Reading a minibinder's interface with a recombinase domain

A lone histidine sits among phenylalanines on a helical face of the target, a resolvase/invertase-type recombinase catalytic domain from Bacillaceae. The binder is a 76-residue minibinder with two helices and an arginine-rich leading loop. Every structure and binding effect here is inferred by computation, not observed.

Target sequence: MAFKKLPYKKALVVDVNGNLGHVSDLTEEFSIDIYSVFEIEDEEYKEVRRNIGLTLNFRELLSENDVDVIVVNSISDFSNFEQLFSLVHFFTFIKFNIVFANERIDTGKKQSLFEVLQYVQSSFSKAG

Starting binder: MKRRRRRRFDFDLTEEDIKDLKKSLEEMKRWYDMLQEKAKSSPTPEEKKTIREMLEVLKEFIDDYEEILKEIEERQ

Predicted complex (target, then binder):
């Protein structure tokens, strides 16, 4: 699905496996500033899930720095469903939209976590 | 440092934060139930395997959130 226009100005980039080529393409095309690049290790996905106070503090940090979107390179960069679900859940919980640059998916276009995950599930099953 | 000794939460949660936790828990439970039904009607072993992996992850989140809400109730 192609984007006609994106409303976002400043992104936190989440780096899953070091591949950021699609991030560069997307952010240049739509003039999105990159605030920072954030790596989450596998063990940290579980810790973030279990520490709600840390999650809410991160929301405040991003908002204070005018971050308005999360950008991820590709759904195919994830090695398993747990990593993908944890990331989607985490940012949806703190009310940030996620743009998957390769697939051109914006979670802000869906009304619920269920709709987002159904859409992403079919893509993840093919990518492996 | 990848330590797992931190407490589950160490902050005063607002009423809105608790409401958001409960909403997320209910949404995950609805998704869990829907995937269970889909697994019963799925025609392929590969599809069933994928759904079971998703259910396992959802169960862990649900259990964690239920424990967090229990801790909140015990502190209040």
């Amino acid at each position: 699905m192609a984007f006609k226009k994106l409303p976002y100005k400043k992104a936190l980039v989440v780096d899953v496996n070091g591949n950021l080529g699609h991030v560069s393409d997307l952010t240049e095309e739509f003039s999105i500033d990159i605030y920072s690049v954030f790596e989450i290790e596998d063990e940290e996905y579980k810790e973030v899930r279990r520490n709600i106070g840390l999650t809410l503090n991160f929301r405040e940090l991003l908002s204070e720095n005018d971050v308005d979107v999360i950008v991820v390179n590709s759904i195919s960069d994830f090695s398993n469903f747990e990593q993908l679900f944890s990331l989607v859940h985490f940012f949806t919980f703190i009310k940030f939209n996620i743009v998957f640059a390769n697939e051109r998916i914006d979670t802000g276009k869906k009304q619920s976590l269920f709709e987002v995950l159904q859409y992403v599930q079919s893509s993840f099953s093919k990518a492996g | 440092m990848k330590r797992r000794r931190r407490r589950r939460f160490d902050f005063d949660l607002t009423e809105e934060d608790i409401k958001d936790l409960k909403k997320s828990l209910e949404e995950m439970k609805r998704w869990y139930d829907m995937l269970q039904e889909k697994a019963k009607s799925s025609p392929t072993p590969e599809e069933k395997k994928t759904i079971r992996e998703m259910l396992e992850v959802l169960k862990e989140f649900i259990d964690d959130y239920e424990e967090i809400l229990k801790e909140i109730e015990e502190r209040q």

That histidine is the target's His89. Each mutant carries several swaps, all in the binder, and is compared with the running best, initially the starting design.

Are E16M and Y65F predicted to make this binder stickier to the target? Result: No, far less sticky. No reliable placement emerges. Binder Glu16 only grazed target Lys95, whereas binder Tyr65 lay against target Ile52 and hydrogen-bonded to His89. Phenylalanine lacks the hydroxyl for that bond, a plausible cause.

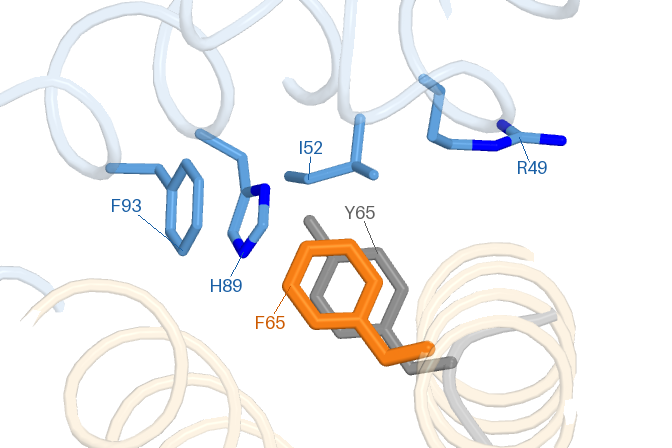
Y65F near target Arg49, Ile52, His89 and Phe93, with the old side chain gray, the new one orange and target residues blue. In every panel, a dashed line is a polar contact in that particular model; a bond that most other predictions lack is treated as absent in the text.

How do R4M, R6M, L13P and M34H alter modelled recognition of the target? Result: Recognition worsens. The binder shifts, and its new loop methionines settle against target Phe38 and other hydrophobic residues. These gains apparently fail to repay the loss of binder Arg6's salt bridge to target Glu47 and binder Met34's contact with target Phe114.

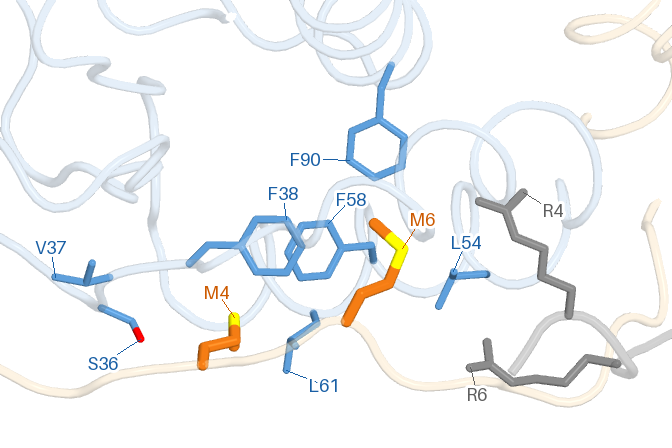
R4M and R6M near target Val37, Phe38, Leu54, Phe58 and Phe90, with the old binder laid onto the new pose.

Do W31R and E60F hurt predicted binding? Result: Yes, badly. The binder finds no dependable position. Its Trp31 covered target Phe114 and Leu117, and its Glu60 paired with target Arg49. Putting charge on a greasy patch and removing a salt bridge could each be costly.

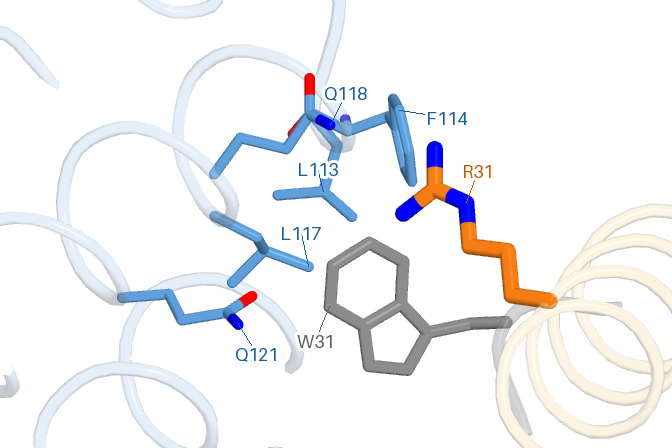
W31R near target Leu113, Phe114, Leu117, Gln118 and Gln121.

How do K2L, L21A and E60G change predicted affinity? Result: They probably lower it. Binder position 2 stays clear of the target. Binder Ala21 still reaches target Phe93 but no longer Ile52, while binder Gly60 gives up the salt bridge to target Arg49 and may also loosen its own helix.

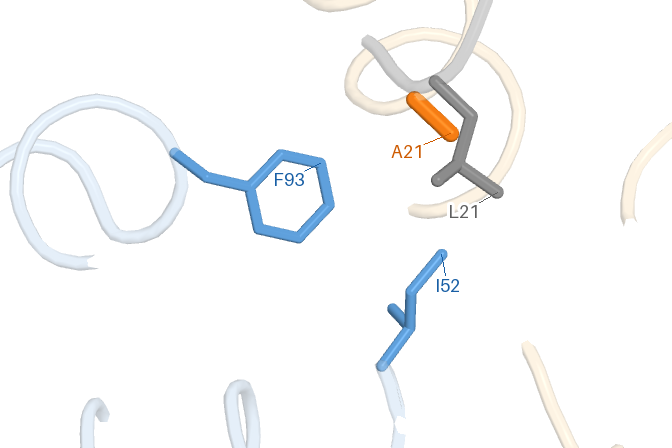
L21A near target Ile52 and Phe93.

Up, down or flat: computed binding after D20H, E60A and Y65S? Result: Sharply down. The modelled complex becomes uncertain. The swaps remove the binder groups that formed salt bridges with target Lys95 and Arg49 and a hydrogen bond with His89, so the blame cannot be divided.

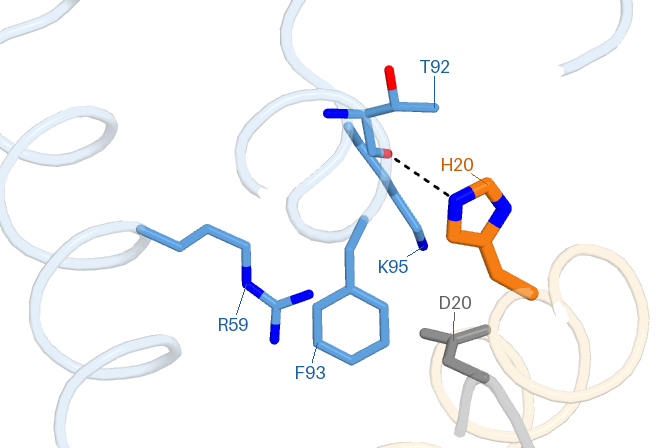
D20H near target Arg59, Thr92, Phe93 and Lys95.

What do R6K, L21I, S24R and M54Q do to predicted binding strength? Result: Strength increases, and this mutant becomes the running best. Binder Ser24 touched only target Phe93. Arginine there also lies along target Leu113 and hydrogen-bonds to His89 and Thr92, its long stem and polar tip suiting this mixed surface. That may outweigh what binder Lys6, Ile21 and Gln54 give up at target Glu47, Ile52 and Gln121, respectively.

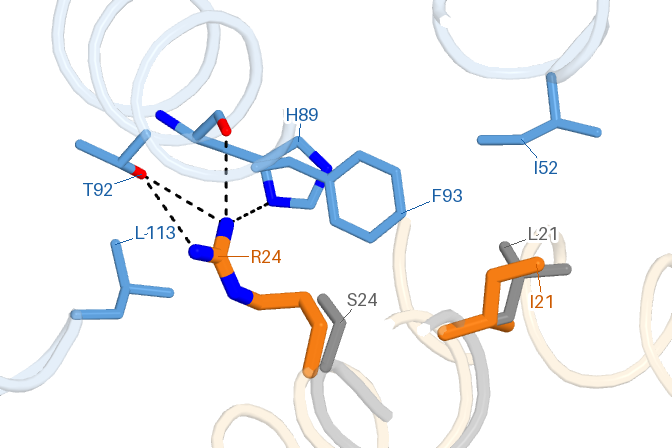
S24R and L21I near target Ile52, His89, Thr92, Phe93 and Leu113.

Are W31F, T50M and L58A expected to make the binder stickier? Result: Yes, stickier, and all three carry forward. Where tryptophan met target Phe114 and Leu117, binder Phe31 nestles among target Phe81, Phe85, Leu117, Gln118 and Gln121. Binder Ala58 largely withdraws from target Phe85, perhaps making room for the ring, and binder Met50 newly reaches target Ser125.

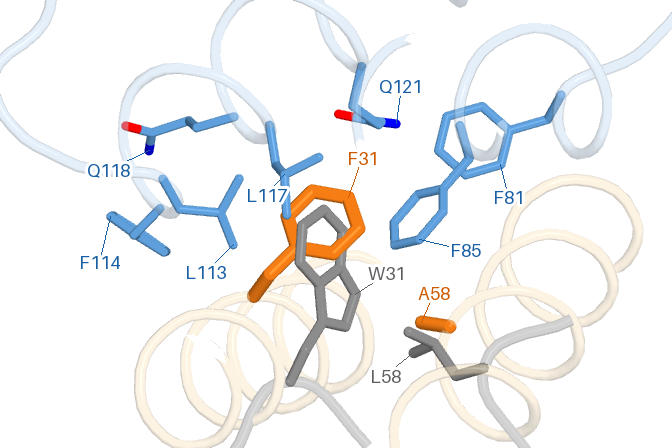
W31F and L58A near target Phe81, Phe85, Leu113, Phe114, Leu117, Gln118 and Gln121.

How do R8K, R24F, M28S and K38L alter computed recognition? Result: Recognition worsens greatly. The pose moves. Binder Phe24 covers arginine's patch but cannot keep its hydrogen bonds to target His89 and Thr92, and binder Leu38 drops lysine's bond to target Gln121. A new bond from binder Ser28 to target His89 seems insufficient, and position 8 stays unengaged.

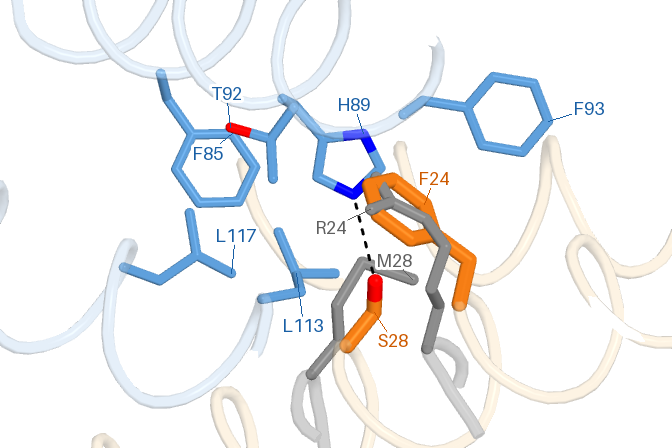
R24F and M28S near target Phe85, His89, Thr92, Phe93, Leu113 and Leu117.

Do R7W, F9W, R24L and V57N hurt modelled binding? Result: Yes, severely. The loop tryptophans add no contacts. Binder Leu24 keeps target Phe93 and Leu113 but loses the hydrogen bonds, while polar binder Asn57 abandons target Phe81 and Phe85, rings that valine probably suited better.

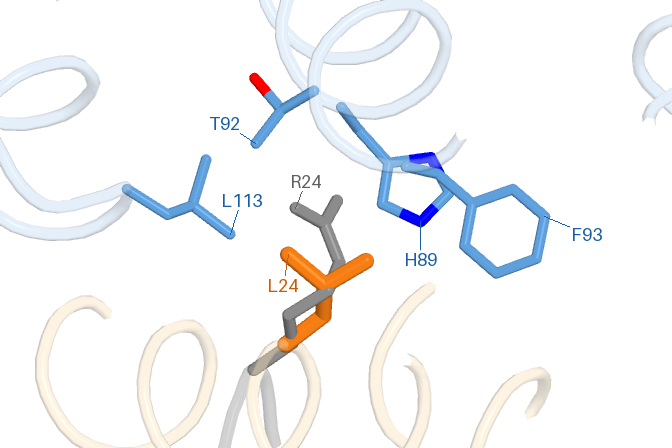
R24L near target His89, Thr92, Phe93 and Leu113.

How do R5E and L35Q change expected affinity? Result: They probably lower it greatly. No convincing complex forms. Binder Arg5 paired with target Glu47, which glutamate would repel. Binder Leu35 rested against target Gln121, and a polar replacement may fit poorly there.

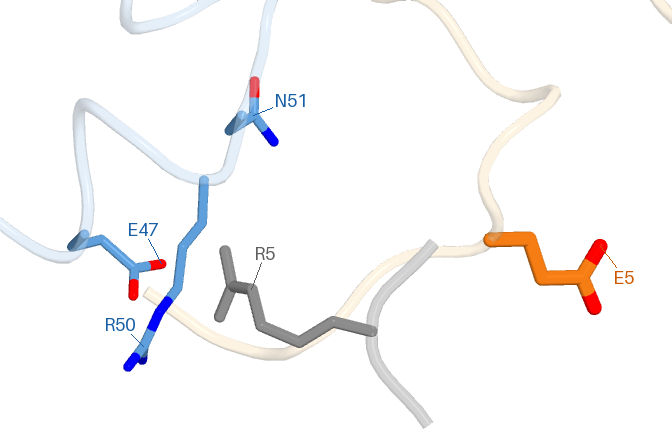
R5E near target Glu47, Arg50 and Asn51, with the mutant laid onto the earlier design's pose.

Up, down or flat: predicted binding after F11P, L35A and I51V? Result: Far down. Binder position 11 leaves target Gly53 and Leu56, and the shortened binder side chains at 35 and 51 no longer reach target Gln121. Binder Arg24's hydrogen bonds also change, suggesting that the disturbance spreads.

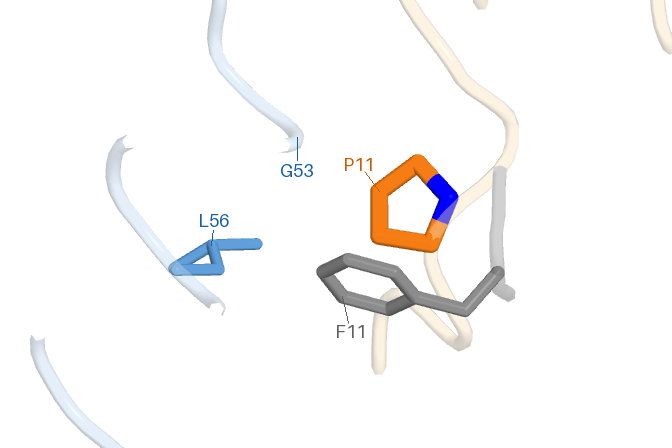
F11P near target Gly53 and Leu56, with the old binder laid onto the new pose.

What is the computed impact of R24L, R30A and V57I? Result: Binding strength decreases steeply. Binder Ala30 still touches target Phe114, and binder Ile57 keeps valine's partners. The clearest loss is hydrogen bonding from binder position 24 to target Thr92 and the His89 backbone, which strengthens the case for arginine.

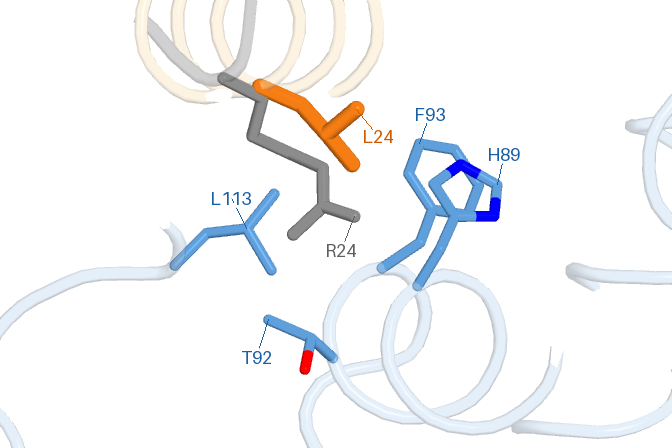
R24L near target His89, Thr92, Phe93 and Leu113.

Are R8L, F9T, I21K and R30K predicted to make the binder stickier? Result: No, less sticky. Binder Thr9 loses phenylalanine's contact with target Ile52, and binder Lys21 brings a charge beside target Phe93; either could be unfavorable. Binder Leu8 stays unengaged, and binder Lys30 retains target Phe114.

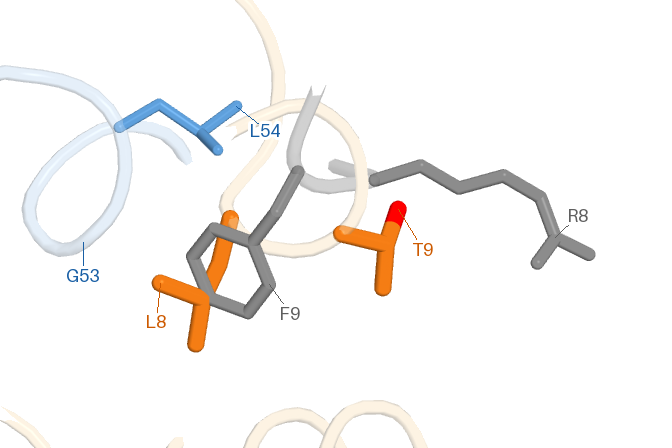
R8L and F9T near target Gly53 and Leu54, with the old binder laid onto the new pose.

How do E27S, L35N and K38L alter predicted recognition? Result: Recognition worsens dramatically. The binder's placement becomes doubtful. Its Glu27 hydrogen-bonded to the target's Phe114 backbone, which serine may be too short to reach, and its Leu35 and Lys38 both engaged target Gln121.

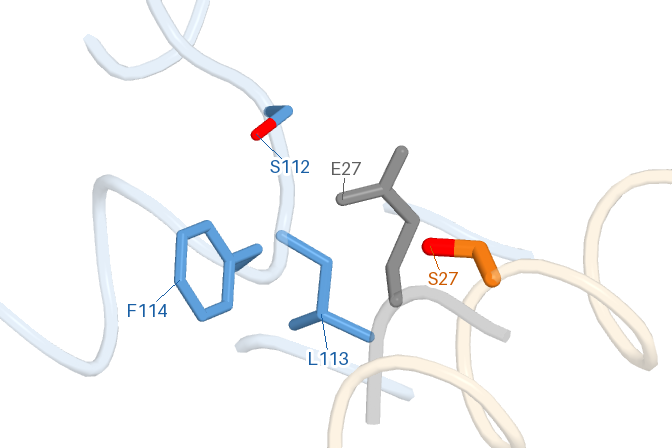
E27S near target Ser112, Leu113 and Phe114.

Do R5Q and M34D hurt computed binding? Result: Yes, heavily. Binder Gln5 loses the salt bridge to target Glu47. Binder Asp34 no longer reaches target Gln118 and sets a charge against Phe114, probably a poorer match than methionine. Nearby, binder Phe31 slips off target Phe81.

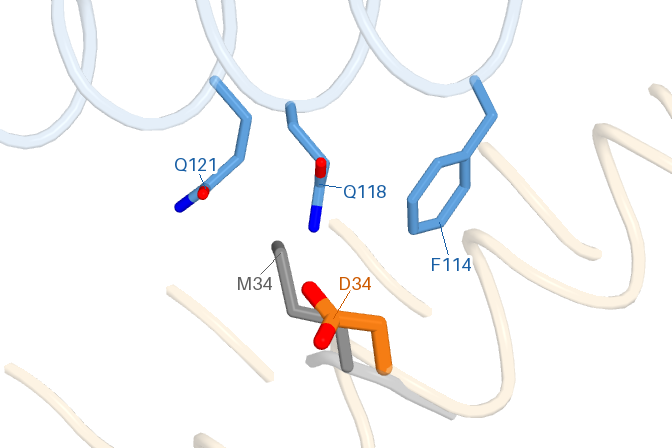
M34D near target Phe114, Gln118 and Gln121.

How do R24H and E27Q change modelled affinity? Result: They probably lower it. Binder Gln27 keeps glutamate's contacts and adds a hydrogen bond to target Ser112. Binder His24 touches target Thr92, Phe93 and Leu113 without arginine's hydrogen bonds, making it the likelier cause, though the lost charge at 27 could matter.

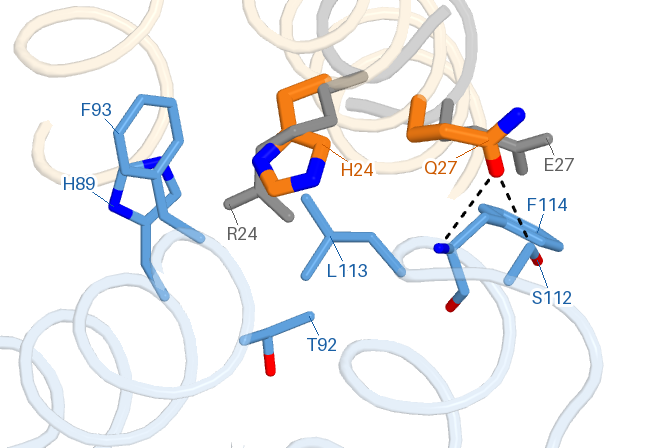
R24H and E27Q near target His89, Thr92, Phe93, Ser112, Leu113 and Phe114.

Up, down or flat: expected binding after D17E and E27D? Result: Up, and both swaps join the running best. Binder Glu17 merely brushes target Leu56. Binder Asp27 still lies against target Leu113 and Phe114, but its hydrogen bond moves from the backbone of Phe114 to that of Leu113. The shorter acid may allow a closer fit, as binder Met28 now rests on target Phe85.

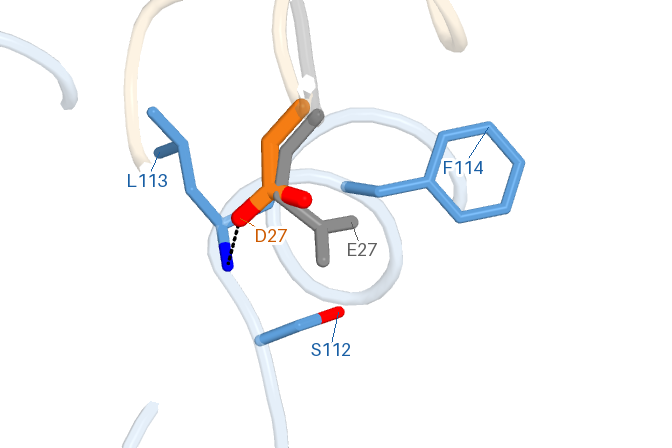
E27D near target Ser112, Leu113 and Phe114.

What do F9V, D10P, R24K and M34W do to computed binding strength? Result: Strength decreases. Binder Val9 loses target Gly53 and Leu54, though binder Pro10 picks up target Ile52 and Gly53, and binder Trp34 adds target Gln121. Binder Lys24 keeps the charge but not the hydrogen bonds, suggesting that arginine's branched tip matters.

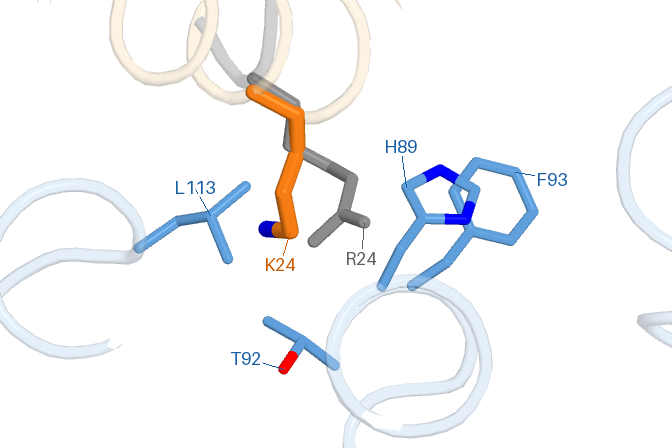
R24K near target His89, Thr92, Phe93 and Leu113.

Are M28S and M34W predicted to make the binder stickier? Result: No, about equally sticky, so the running best stands. Binder Ser28 lets go of target Phe85, while binder Trp34 keeps target Phe114 and Gln118 and adds Gln121. The swaps may cancel, or both may be tolerated.

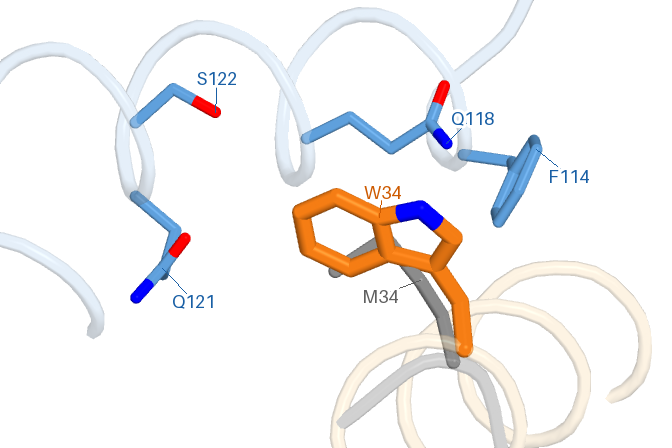
M34W near target Phe114, Gln118, Gln121 and Ser122.

The overall best carries R6K, D17E, L21I, S24R, E27D, W31F, T50M, M54Q and L58A. It is predicted to bind far better than the start, with a confidently modelled interface.

Final binder: MKRRRKRRFDFDLTEEEIKDIKKRLEDMKRFYDMLQEKAKSSPTPEEKKMIREQLEVAKEFIDDYEEILKEIEERQ

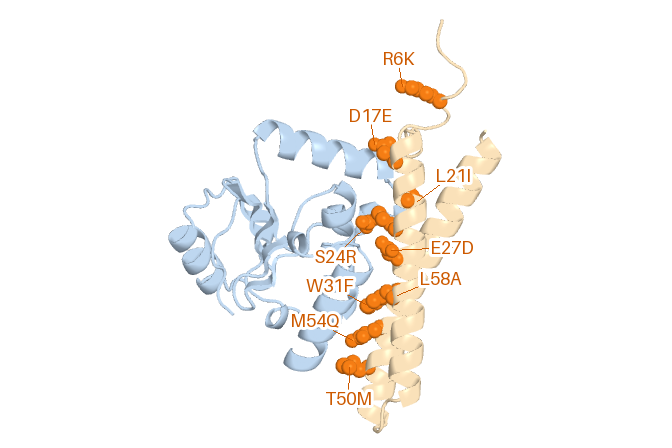
The final complex, with the target pale blue, the binder pale orange and side chains that differ from the start as orange spheres.

What does this target want? Since no swap was tested alone, each preference is an inference. The predictions favor hydrophobic cover for the target's aromatic rings: binder Phe31, Val57 and Phe61 around target Phe81 and Phe85, Ile21 on target Phe93, and methionine or perhaps tryptophan at binder position 34 on target Phe114. They also favor keeping binder Leu35 against target Gln121 and a phenylalanine at loop position 9.

Around that core, they favor well-placed polar groups. The best supported is binder Arg24, bonding to target Thr92 and the His89 backbone. Binder Asp27 meets the target's Leu113 backbone, binder Tyr65 bonds to target His89, and binder Lys38 and Gln54 bond to target Gln121. Acids at binder positions 20 and 60 answer target Lys95 and Arg49.

The predictions argue against replacing binder Arg24, even with lysine, or losing binder Arg5, Glu60 or Tyr65. They also disfavor charges at binder positions 21, 31 and 34, and small or polar side chains at 35.